Scientist: What are we designing against, and how does the starting binder sit on it?

Colleague: The target is the phosphohistidine phosphatase SixA from Gemmataceae, though the sequence may be only one domain of it. The binder is a nanobody. The structures and every verdict on binding are computed; no experiment has confirmed them.

Target: MRLLLVRHAEAVPLAGDGISSDFHRPLTDFGKAQAAALGEALRARNVAPAMIVTSPLVRAIQTAETLVKALTPGKEFLVTERLASGELKPRKLSKLVDEIDGTPLLIGHMPDMGRYAGWLIGAGDDGVDFDKAAVACINCRHEVAKGAGVLEWLIPPAWFLPT
Starting binder: QVQLVEYGGGSVQAGGYLRLSCVASGSIFIIPTMGWYRQAPGKERELVASITITGNTKYADSVKGRFTISRDNAKNTVYLQMNSLKPEDTAVYYCAASLGYGGKFDYWGQGTQVTVSS

Modelled complex:
């Protein structure tokens, strides 16, 4: 099973602009552009997930909405607390992922996504770093478990955004 | 399979209030959209209110300003606070859930009776 791991795009900071909680922080205009560019980059390379699964935080939902338009138009996406910031437990998330037919695209947060990627490929907690809107592909041949994955590629947004 | 169970229906005098709740079970995922429909005898079922995970709401014009929808994502529970109730609000109220952000609701509760007397 291949997994696509995505860190949500750039979000508005928590301070002073009518944003009362971390949960409700939306994408910036640049964050929306990052997510759109990510979707187009994946589509152009024929990378189509069978299912998009996201954190319930607004910035992750908005990233998922943008990716659906590019990659899985007209399809629904799934939302789980197991991808929420600070809630990712690798074994629990892996059990959920095993219930999905085909390649899931998972949208989450740092440091959670880097730690999950490291756990899958047998690297340490800081072995994989994700920029906002970065995407990784990890191939788990048999099961989604500790050390069961191979990192096939990791693409930061600088590779698909204009300089 | 998602199952929906409504609570809080009953009888009240005009100008009164009721609070409905609906608990969704059987999914490990947060339900994207939950809502309330109602059906009076001899009438078509109509949307009352809906709410998404992010808190975006829709209301029927007939209830706007009087009814408030809210949810608890962790419990997959939706609430309908019904204030300033009118006899015209008398209906069976159905909880509904959608697995997506589209307008199609896939799962329905059994319904709970709300009766508003003059």

Residues are numbered sequentially along each chain. The starting binder is modelled with all three of its loops on the target. In the first loop, Ile28, Phe29 and Ile30 lie against a largely greasy patch. Ile28 touches the target's Leu96, and Phe29 meets its Leu78, Val79 and Leu96. Ile30 sits against the target's Pro56, Val79 and Glu81, and its backbone hydrogen-bonds to the backbone of Val79. In the second loop, Ile53 rests on the target's Val79, and Thr54 on its Val58 and Ile61. In the third, Tyr101 covers the target's Phe77 while its backbone hydrogen-bonds to Glu76.

Scientist: Take I30F first. Ile30 touches Pro56, Val79 and Glu81 on the target and holds that backbone bond to Val79. True or false: the mutant would outperform the running best, which for now is the starting design?

Colleague: False; it is predicted to underperform by a wide margin, so the starting design stays. The model no longer settles on a reliable placement for the binder, so there are no new contacts to read. A likely reason is size: phenylalanine's ring is bulkier than isoleucine and may not fit where Ile30 sits.

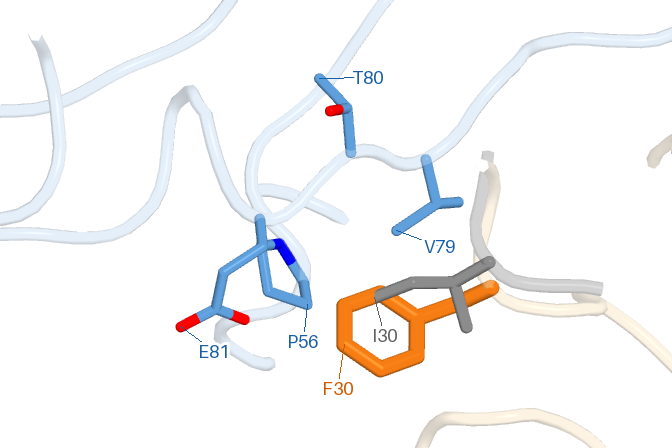
Close-up of I30F, with the old side chain in gray, the new one in orange and the target's Pro56, Val79, Thr80 and Glu81 in blue. Only one of the repeated predictions is pictured each time, with dashes for its possible hydrogen bonds; the text follows the consensus of the predictions, so the two can differ.

Scientist: Now I30R, at the same spot, with the same contacts at stake. Evaluate it: better binder, worse binder, or equivalent?

Colleague: Worse binder, by a large predicted margin, and the running best is unchanged. Again the model finds no dependable placement. Arginine is long and charged, and I infer that it sits poorly against Pro56 and Val79, even with the acidic Glu81 of the target close by.

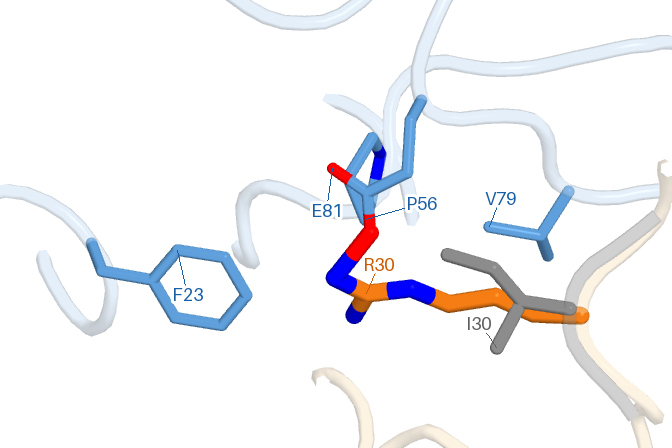
Close-up of I30R, with the target's Phe23, Pro56, Val79 and Glu81 drawn.

Scientist: Next door is F29W. Phe29 lies on the target's Leu78, Val79 and Leu96. Would this mutant bind the target weaker than the running best, or stronger?

Colleague: Stronger, most likely, and plainly so. It becomes the running best. Trp29 is modelled against the target's Val53, Leu78, Thr80 and Leu96. Tryptophan is a larger aromatic than phenylalanine, which probably lets it cover more of this greasy surface.

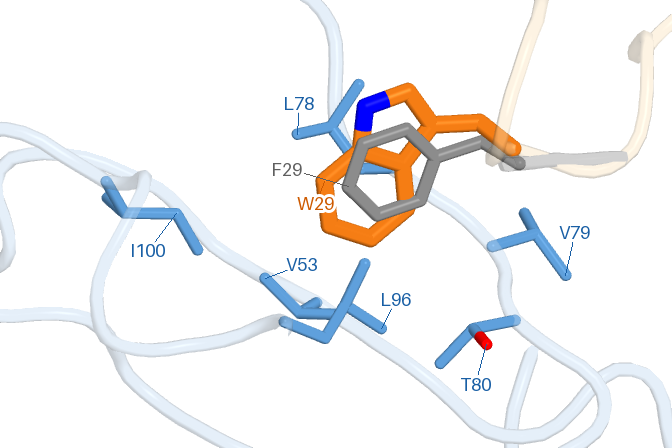
Close-up of F29W, with the target's Val53, Leu78, Val79, Thr80, Leu96 and Ile100 drawn.

Scientist: With Trp29 in place, consider Y101Q in the third loop. In this background Tyr101 rests on the target's Phe77, and its backbone bond to Glu76 no longer shows. What's the verdict?

Colleague: Favourable: binding is predicted to improve, and Gln101 is carried forward. The backbone bond to the target's Glu76 is present again, and the glutamine side chain hydrogen-bonds to the backbone of Phe77 while still touching both residues. The likely gain is polarity, since the side chain can now form a hydrogen bond as well as lie against the ring.

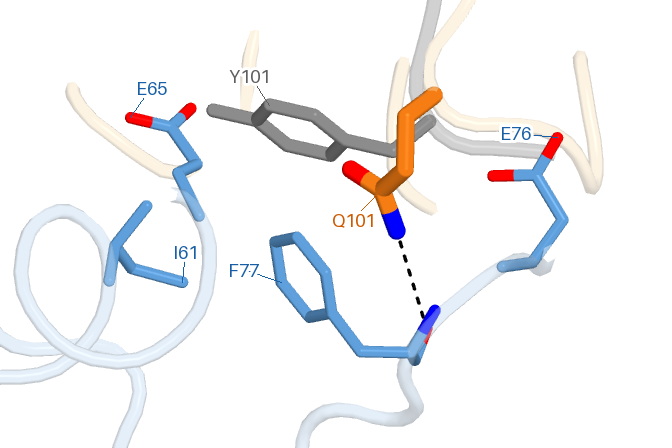
Close-up of Y101Q, with the target's Ile61, Glu65, Glu76 and Phe77 drawn.

Scientist: The neighbourhood has changed, so I30F deserves another look. Ile30 now touches the target's Thr80 as well as Pro56, Val79 and Glu81, and keeps its backbone bond to Val79. Does the binder become less sticky toward the target?

Colleague: Yes, much less sticky, according to the prediction, so Ile30 stays. The binder's position becomes uncertain once more. The extra bulk of the ring remains the simplest explanation, and neither Trp29 nor Gln101 makes room for it.

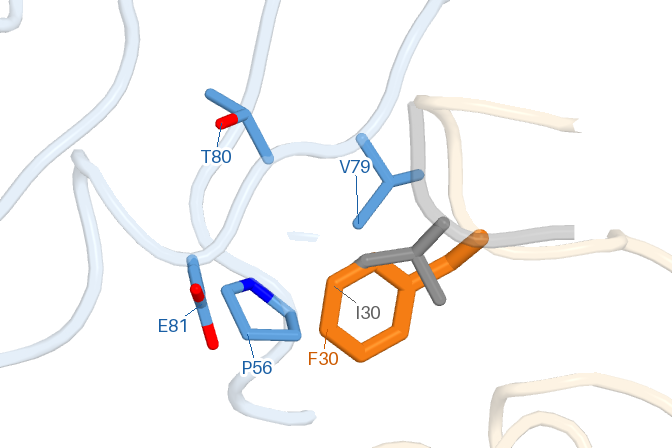
Close-up of I30F on the updated design, with the target's Pro56, Val79, Thr80 and Glu81 drawn.

Scientist: Back to the third loop, with Q101R. Gln101 has its backbone bond to the target's Glu76, its side-chain bond to the backbone of Phe77, and contact with both residues. True or false: the mutant would outperform the running best?

Colleague: False; the two are predicted to tie, and the running best keeps Gln101. Arg101 retains the backbone bond to Glu76 and still lies against Glu76 and Phe77, but the side-chain bond to Phe77 is gone. Arginine's positive charge near the acidic Glu76 may make up for that loss, although no salt bridge is modelled.

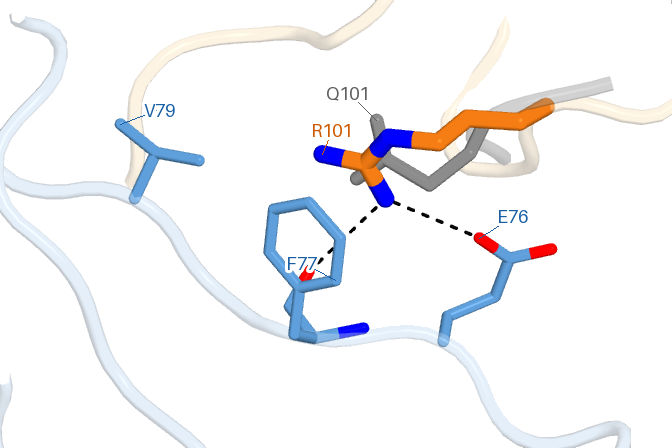
Close-up of Q101R, with the target's Glu76, Phe77 and Val79 drawn.

Scientist: Let's try the second loop with I53E. Ile53 sits on the target's Pro56 and Val79. Better binder, worse binder, or equivalent?

Colleague: Worse binder, with a large predicted drop, so Ile53 remains. The model loses its confident placement of the binder. Glutamate puts a negative charge where a greasy side chain had faced proline and valine, and that mismatch is the probable cause.

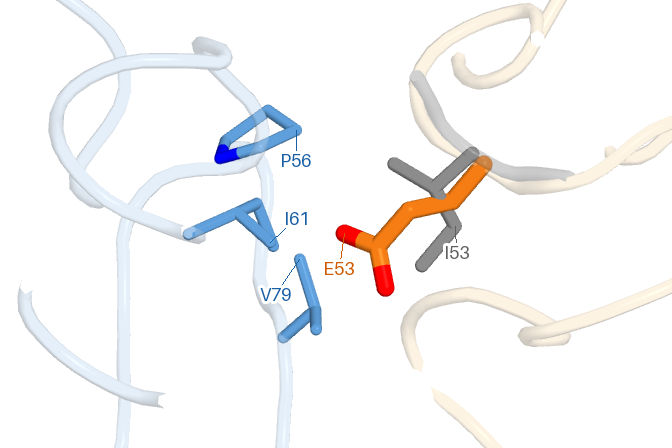
Close-up of I53E, laid onto the earlier design's pose, with the target's Pro56, Ile61 and Val79 drawn.

Scientist: And Q101I? It would replace the glutamine that bonds to Glu76 through its backbone and to the backbone of Phe77 through its side chain. Weaker than the running best, or stronger?

Colleague: Weaker, most likely, and clearly so; Gln101 stays. Ile101 still touches the target's Phe77, but both hydrogen bonds and the contact with Glu76 disappear. Isoleucine's side chain cannot hydrogen-bond, so I suspect grease alone is a poor trade here.

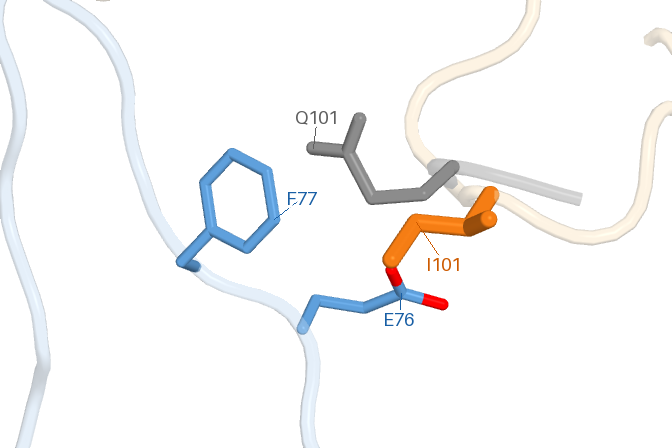
Close-up of Q101I, with the target's Glu76 and Phe77 drawn.

Scientist: I53L is a gentler replacement, one greasy residue for another of the same size. Ile53 still rests on the target's Pro56 and Val79. What's the verdict?

Colleague: Unfavourable, with weaker binding predicted, so the running best holds. Leu53 keeps Pro56 and Val79 and adds the target's Ile61, but the neighbouring Thr54 loses its own contact with Ile61. Leucine branches differently from isoleucine, so shape may matter here as well as greasiness.

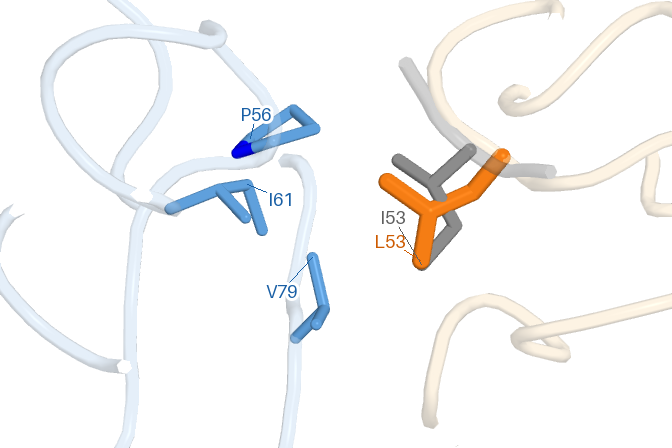
Close-up of I53L, with the target's Pro56, Ile61 and Val79 drawn.

Scientist: Tryptophan helps at position 29, so what about I30W? Ile30 touches the target's Pro56, Val79, Thr80 and Glu81 and has its backbone bond to Val79. Does the binder become less sticky?

Colleague: Yes, far less sticky in the prediction, and Ile30 is kept. No trustworthy placement comes out of the model. Tryptophan is bulkier even than phenylalanine, so crowding again seems the likely problem. Being neighbours does not give positions 29 and 30 the same needs.

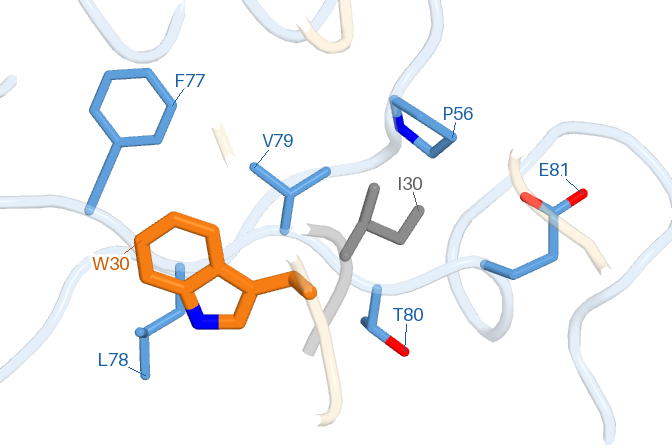
Close-up of I30W, laid onto the earlier design's pose, with the target's Pro56, Phe77, Leu78, Val79, Thr80 and Glu81 drawn.

Scientist: Consider T54N. Thr54 lies against the target's Val58 and Ile61. True or false: the mutant would outperform the running best?

Colleague: False; it is predicted to underperform, so Thr54 stays. Asn54 still meets Val58 but no longer touches Ile61. Asparagine lacks threonine's methyl group and is more polar, which probably suits these greasy target residues less well.

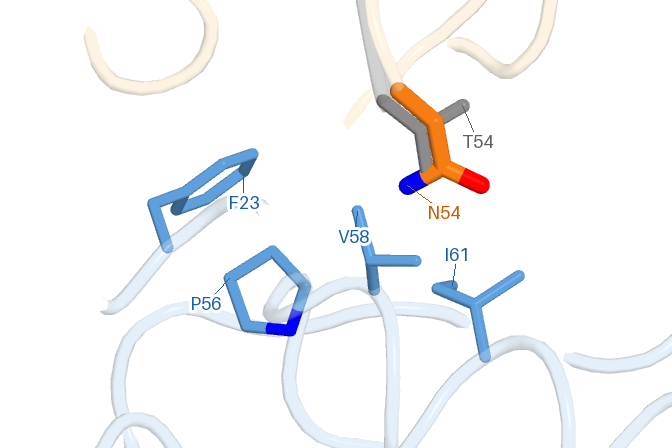
Close-up of T54N, with the target's Phe23, Pro56, Val58 and Ile61 drawn.

Scientist: I28K replaces a greasy residue with a charged one. Ile28 touches only the target's Leu96. Better binder, worse binder, or equivalent?

Colleague: Better binder, by a plain predicted margin, and Lys28 joins the running best. It keeps the contact with Leu96 and adds a salt bridge to the target's Glu99. Opposite charges attract, and that new pairing is the likely source of the gain.

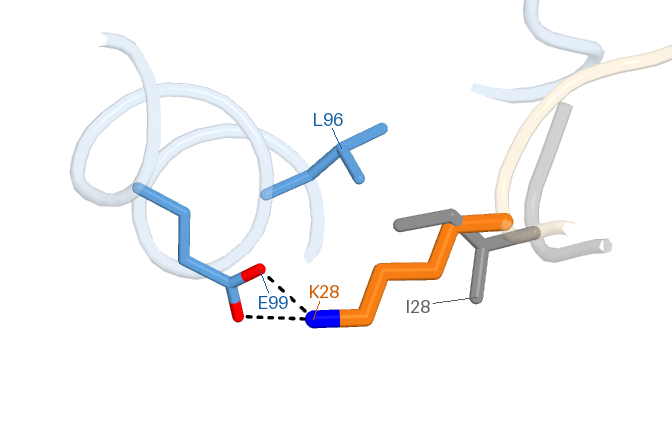
Close-up of I28K, with the target's Leu96 and Glu99 drawn.

Scientist: If a positive charge works there, I30R is worth asking about again. Ile30's contacts are still Pro56, Val79, Thr80 and Glu81, plus the backbone bond to Val79. Would this mutant bind weaker than the running best, or stronger?

Colleague: Weaker, most likely, and by a lot; Ile30 remains. The model again fails to place the binder with confidence. A long, charged side chain still looks unsuited to this spot, whatever Glu81 might offer it.

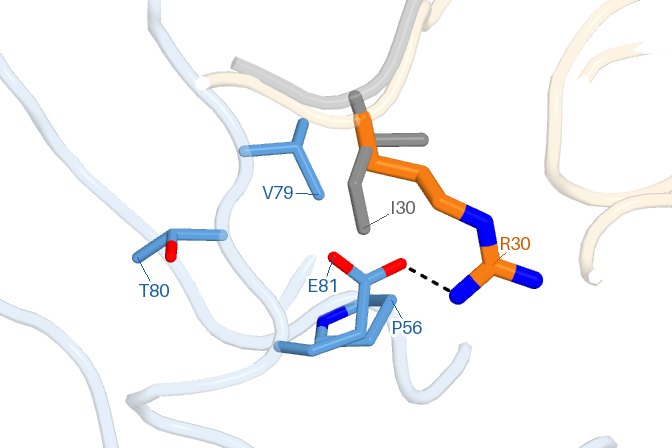
Close-up of I30R on the updated design, with the target's Pro56, Val79, Thr80 and Glu81 drawn.

Scientist: G102S, then. Gly102 is at the edge of the interface, only just within reach of the target's Glu76. What's the verdict?

Colleague: Neutral. Binding is predicted to be unchanged, and the running best keeps Gly102. Ser102 is just as marginal to Glu76, so the small added side chain seems to have little to act on.

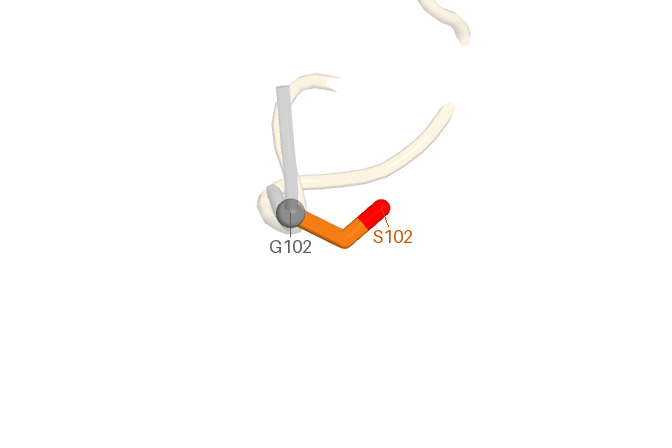
Close-up of G102S, with no target residue close enough to be drawn.

Scientist: I30D would put a short, negative side chain where Ile30 meets Pro56, Val79, Thr80 and Glu81 and bonds to Val79 through its backbone. Does the binder become less sticky?

Colleague: Yes, much less sticky by prediction, so Ile30 stays put. The binder's placement is lost again. Aspartate is charged where the isoleucine was greasy, and it would also sit near the target's Glu81, which carries the same charge.

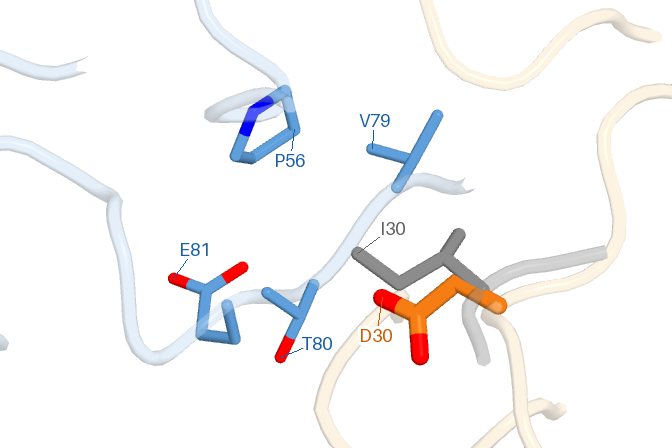
Close-up of I30D, laid onto the earlier design's pose, with the target's Pro56, Val79, Thr80 and Glu81 drawn.

Scientist: Now a residue off the interface: L99S, in the third loop. Leu99 has no steady contact with the target. True or false: the mutant would outperform the running best?

Colleague: True; it is predicted to outperform it, and Ser99 is carried forward. The contacts don't explain why. Ser99 has no steady contact either, and nearby Gln101 even stops touching the side of Glu76. An effect within the binder's own loop is possible, but nothing here shows it.

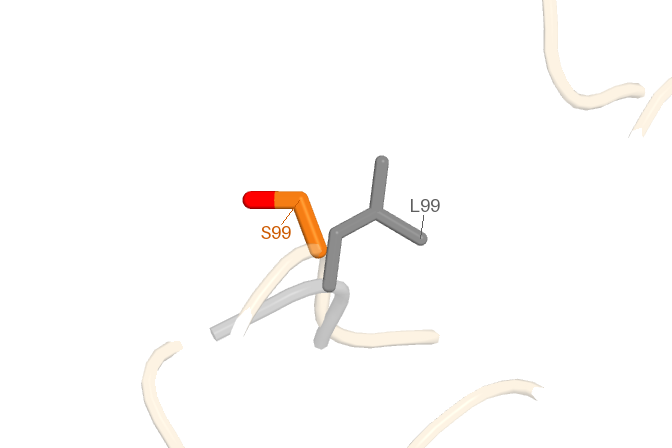
Close-up of L99S, with no target residue close enough to be drawn.

Scientist: I53F keeps position 53 greasy but makes it larger and aromatic. Ile53 touches the target's Pro56 and Val79. Better binder, worse binder, or equivalent?

Colleague: Worse binder, by a large predicted margin, so Ile53 stays. Phe53 still touches Pro56 and Val79 and reaches Ile61 too, so the contacts alone don't account for the drop. The ring's extra bulk may strain the fit.

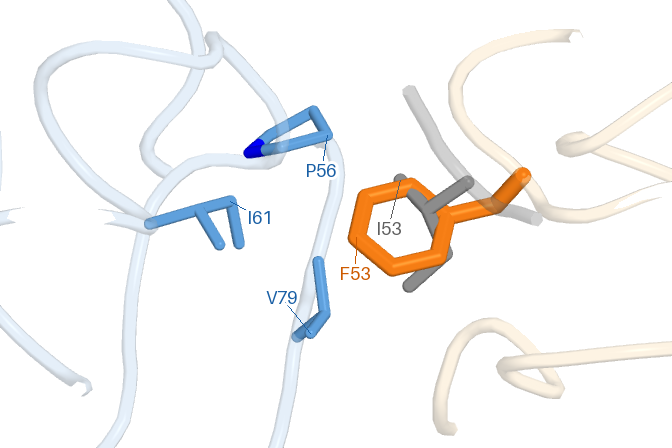
Close-up of I53F, with the target's Pro56, Ile61 and Val79 drawn.

Scientist: T54N once more, now alongside Lys28 and Ser99. Thr54 touches the target's Val58, and its backbone hydrogen-bonds to His24. Weaker than the running best, or stronger?

Colleague: Weaker, most likely, so Thr54 is retained. Asn54 keeps both of those interactions and even gains a side-chain hydrogen bond to the backbone of the target's Pro56. That bond evidently doesn't pay for the change; the more polar side chain may simply suit Val58 less well.

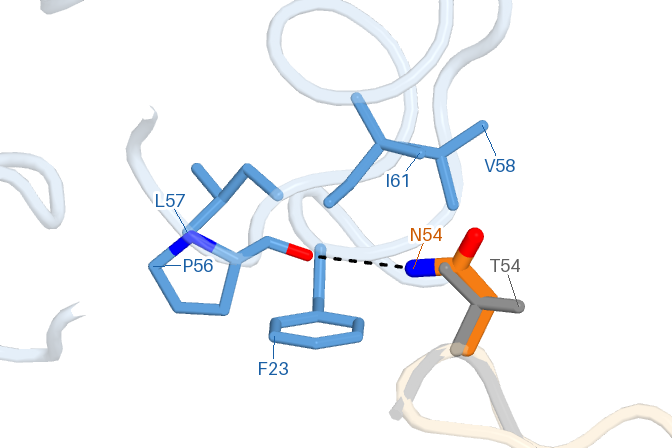
Close-up of T54N on the updated design, with the target's Phe23, Pro56, Leu57, Val58 and Ile61 drawn.

Scientist: Where does that leave the best design?

Colleague: It carries I28K + F29W + L99S + Y101Q, and is predicted to bind far better than the starting design, with a confidently modelled interface.

Final binder: QVQLVEYGGGSVQAGGYLRLSCVASGSKWIIPTMGWYRQAPGKERELVASITITGNTKYADSVKGRFTISRDNAKNTVYLQMNSLKPEDTAVYYCAASSGQGGKFDYWGQGTQVTVSS

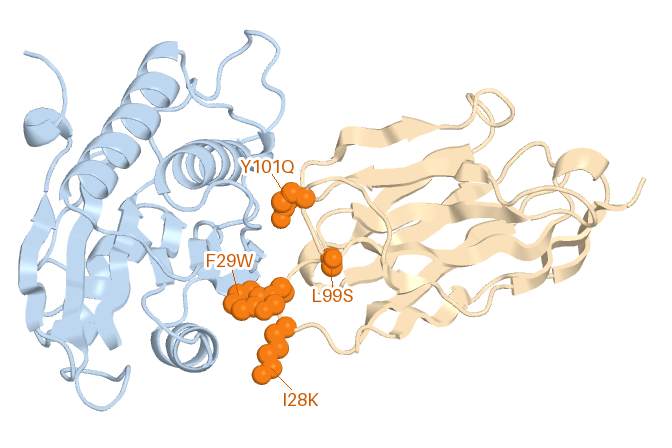
The whole final complex, with the target in pale blue, the binder in pale orange and the side chains that differ from the start as orange spheres.

Scientist: So what does this target want from a binder?

Colleague: The predictions favor a greasy core with polar partners at its edges. At position 30, keep isoleucine against the target's Pro56, Val79, Thr80 and Glu81: both larger aromatics and both signs of charge cost a great deal there. Position 53 also favors isoleucine, on Pro56 and Val79. Glutamate and phenylalanine are heavily penalized, and even leucine loses ground. Position 54 favors threonine beside Val58; asparagine does worse both times, extra hydrogen bond or not.

Position 29 favors a broad aromatic, with tryptophan ahead of phenylalanine over Leu78 and Leu96. Position 28 favors lysine, which can touch Leu96 and pair with Glu99. Position 101 favors a polar side chain by Glu76 and Phe77: glutamine beats tyrosine, arginine matches it, and isoleucine falls behind. Serine is favored over leucine at position 99, for reasons the contacts leave open, while glycine and serine are interchangeable at 102.

What to avoid, then, is bulk or charge at position 30, any of the replacements tried at 53, and a purely greasy side chain at 101.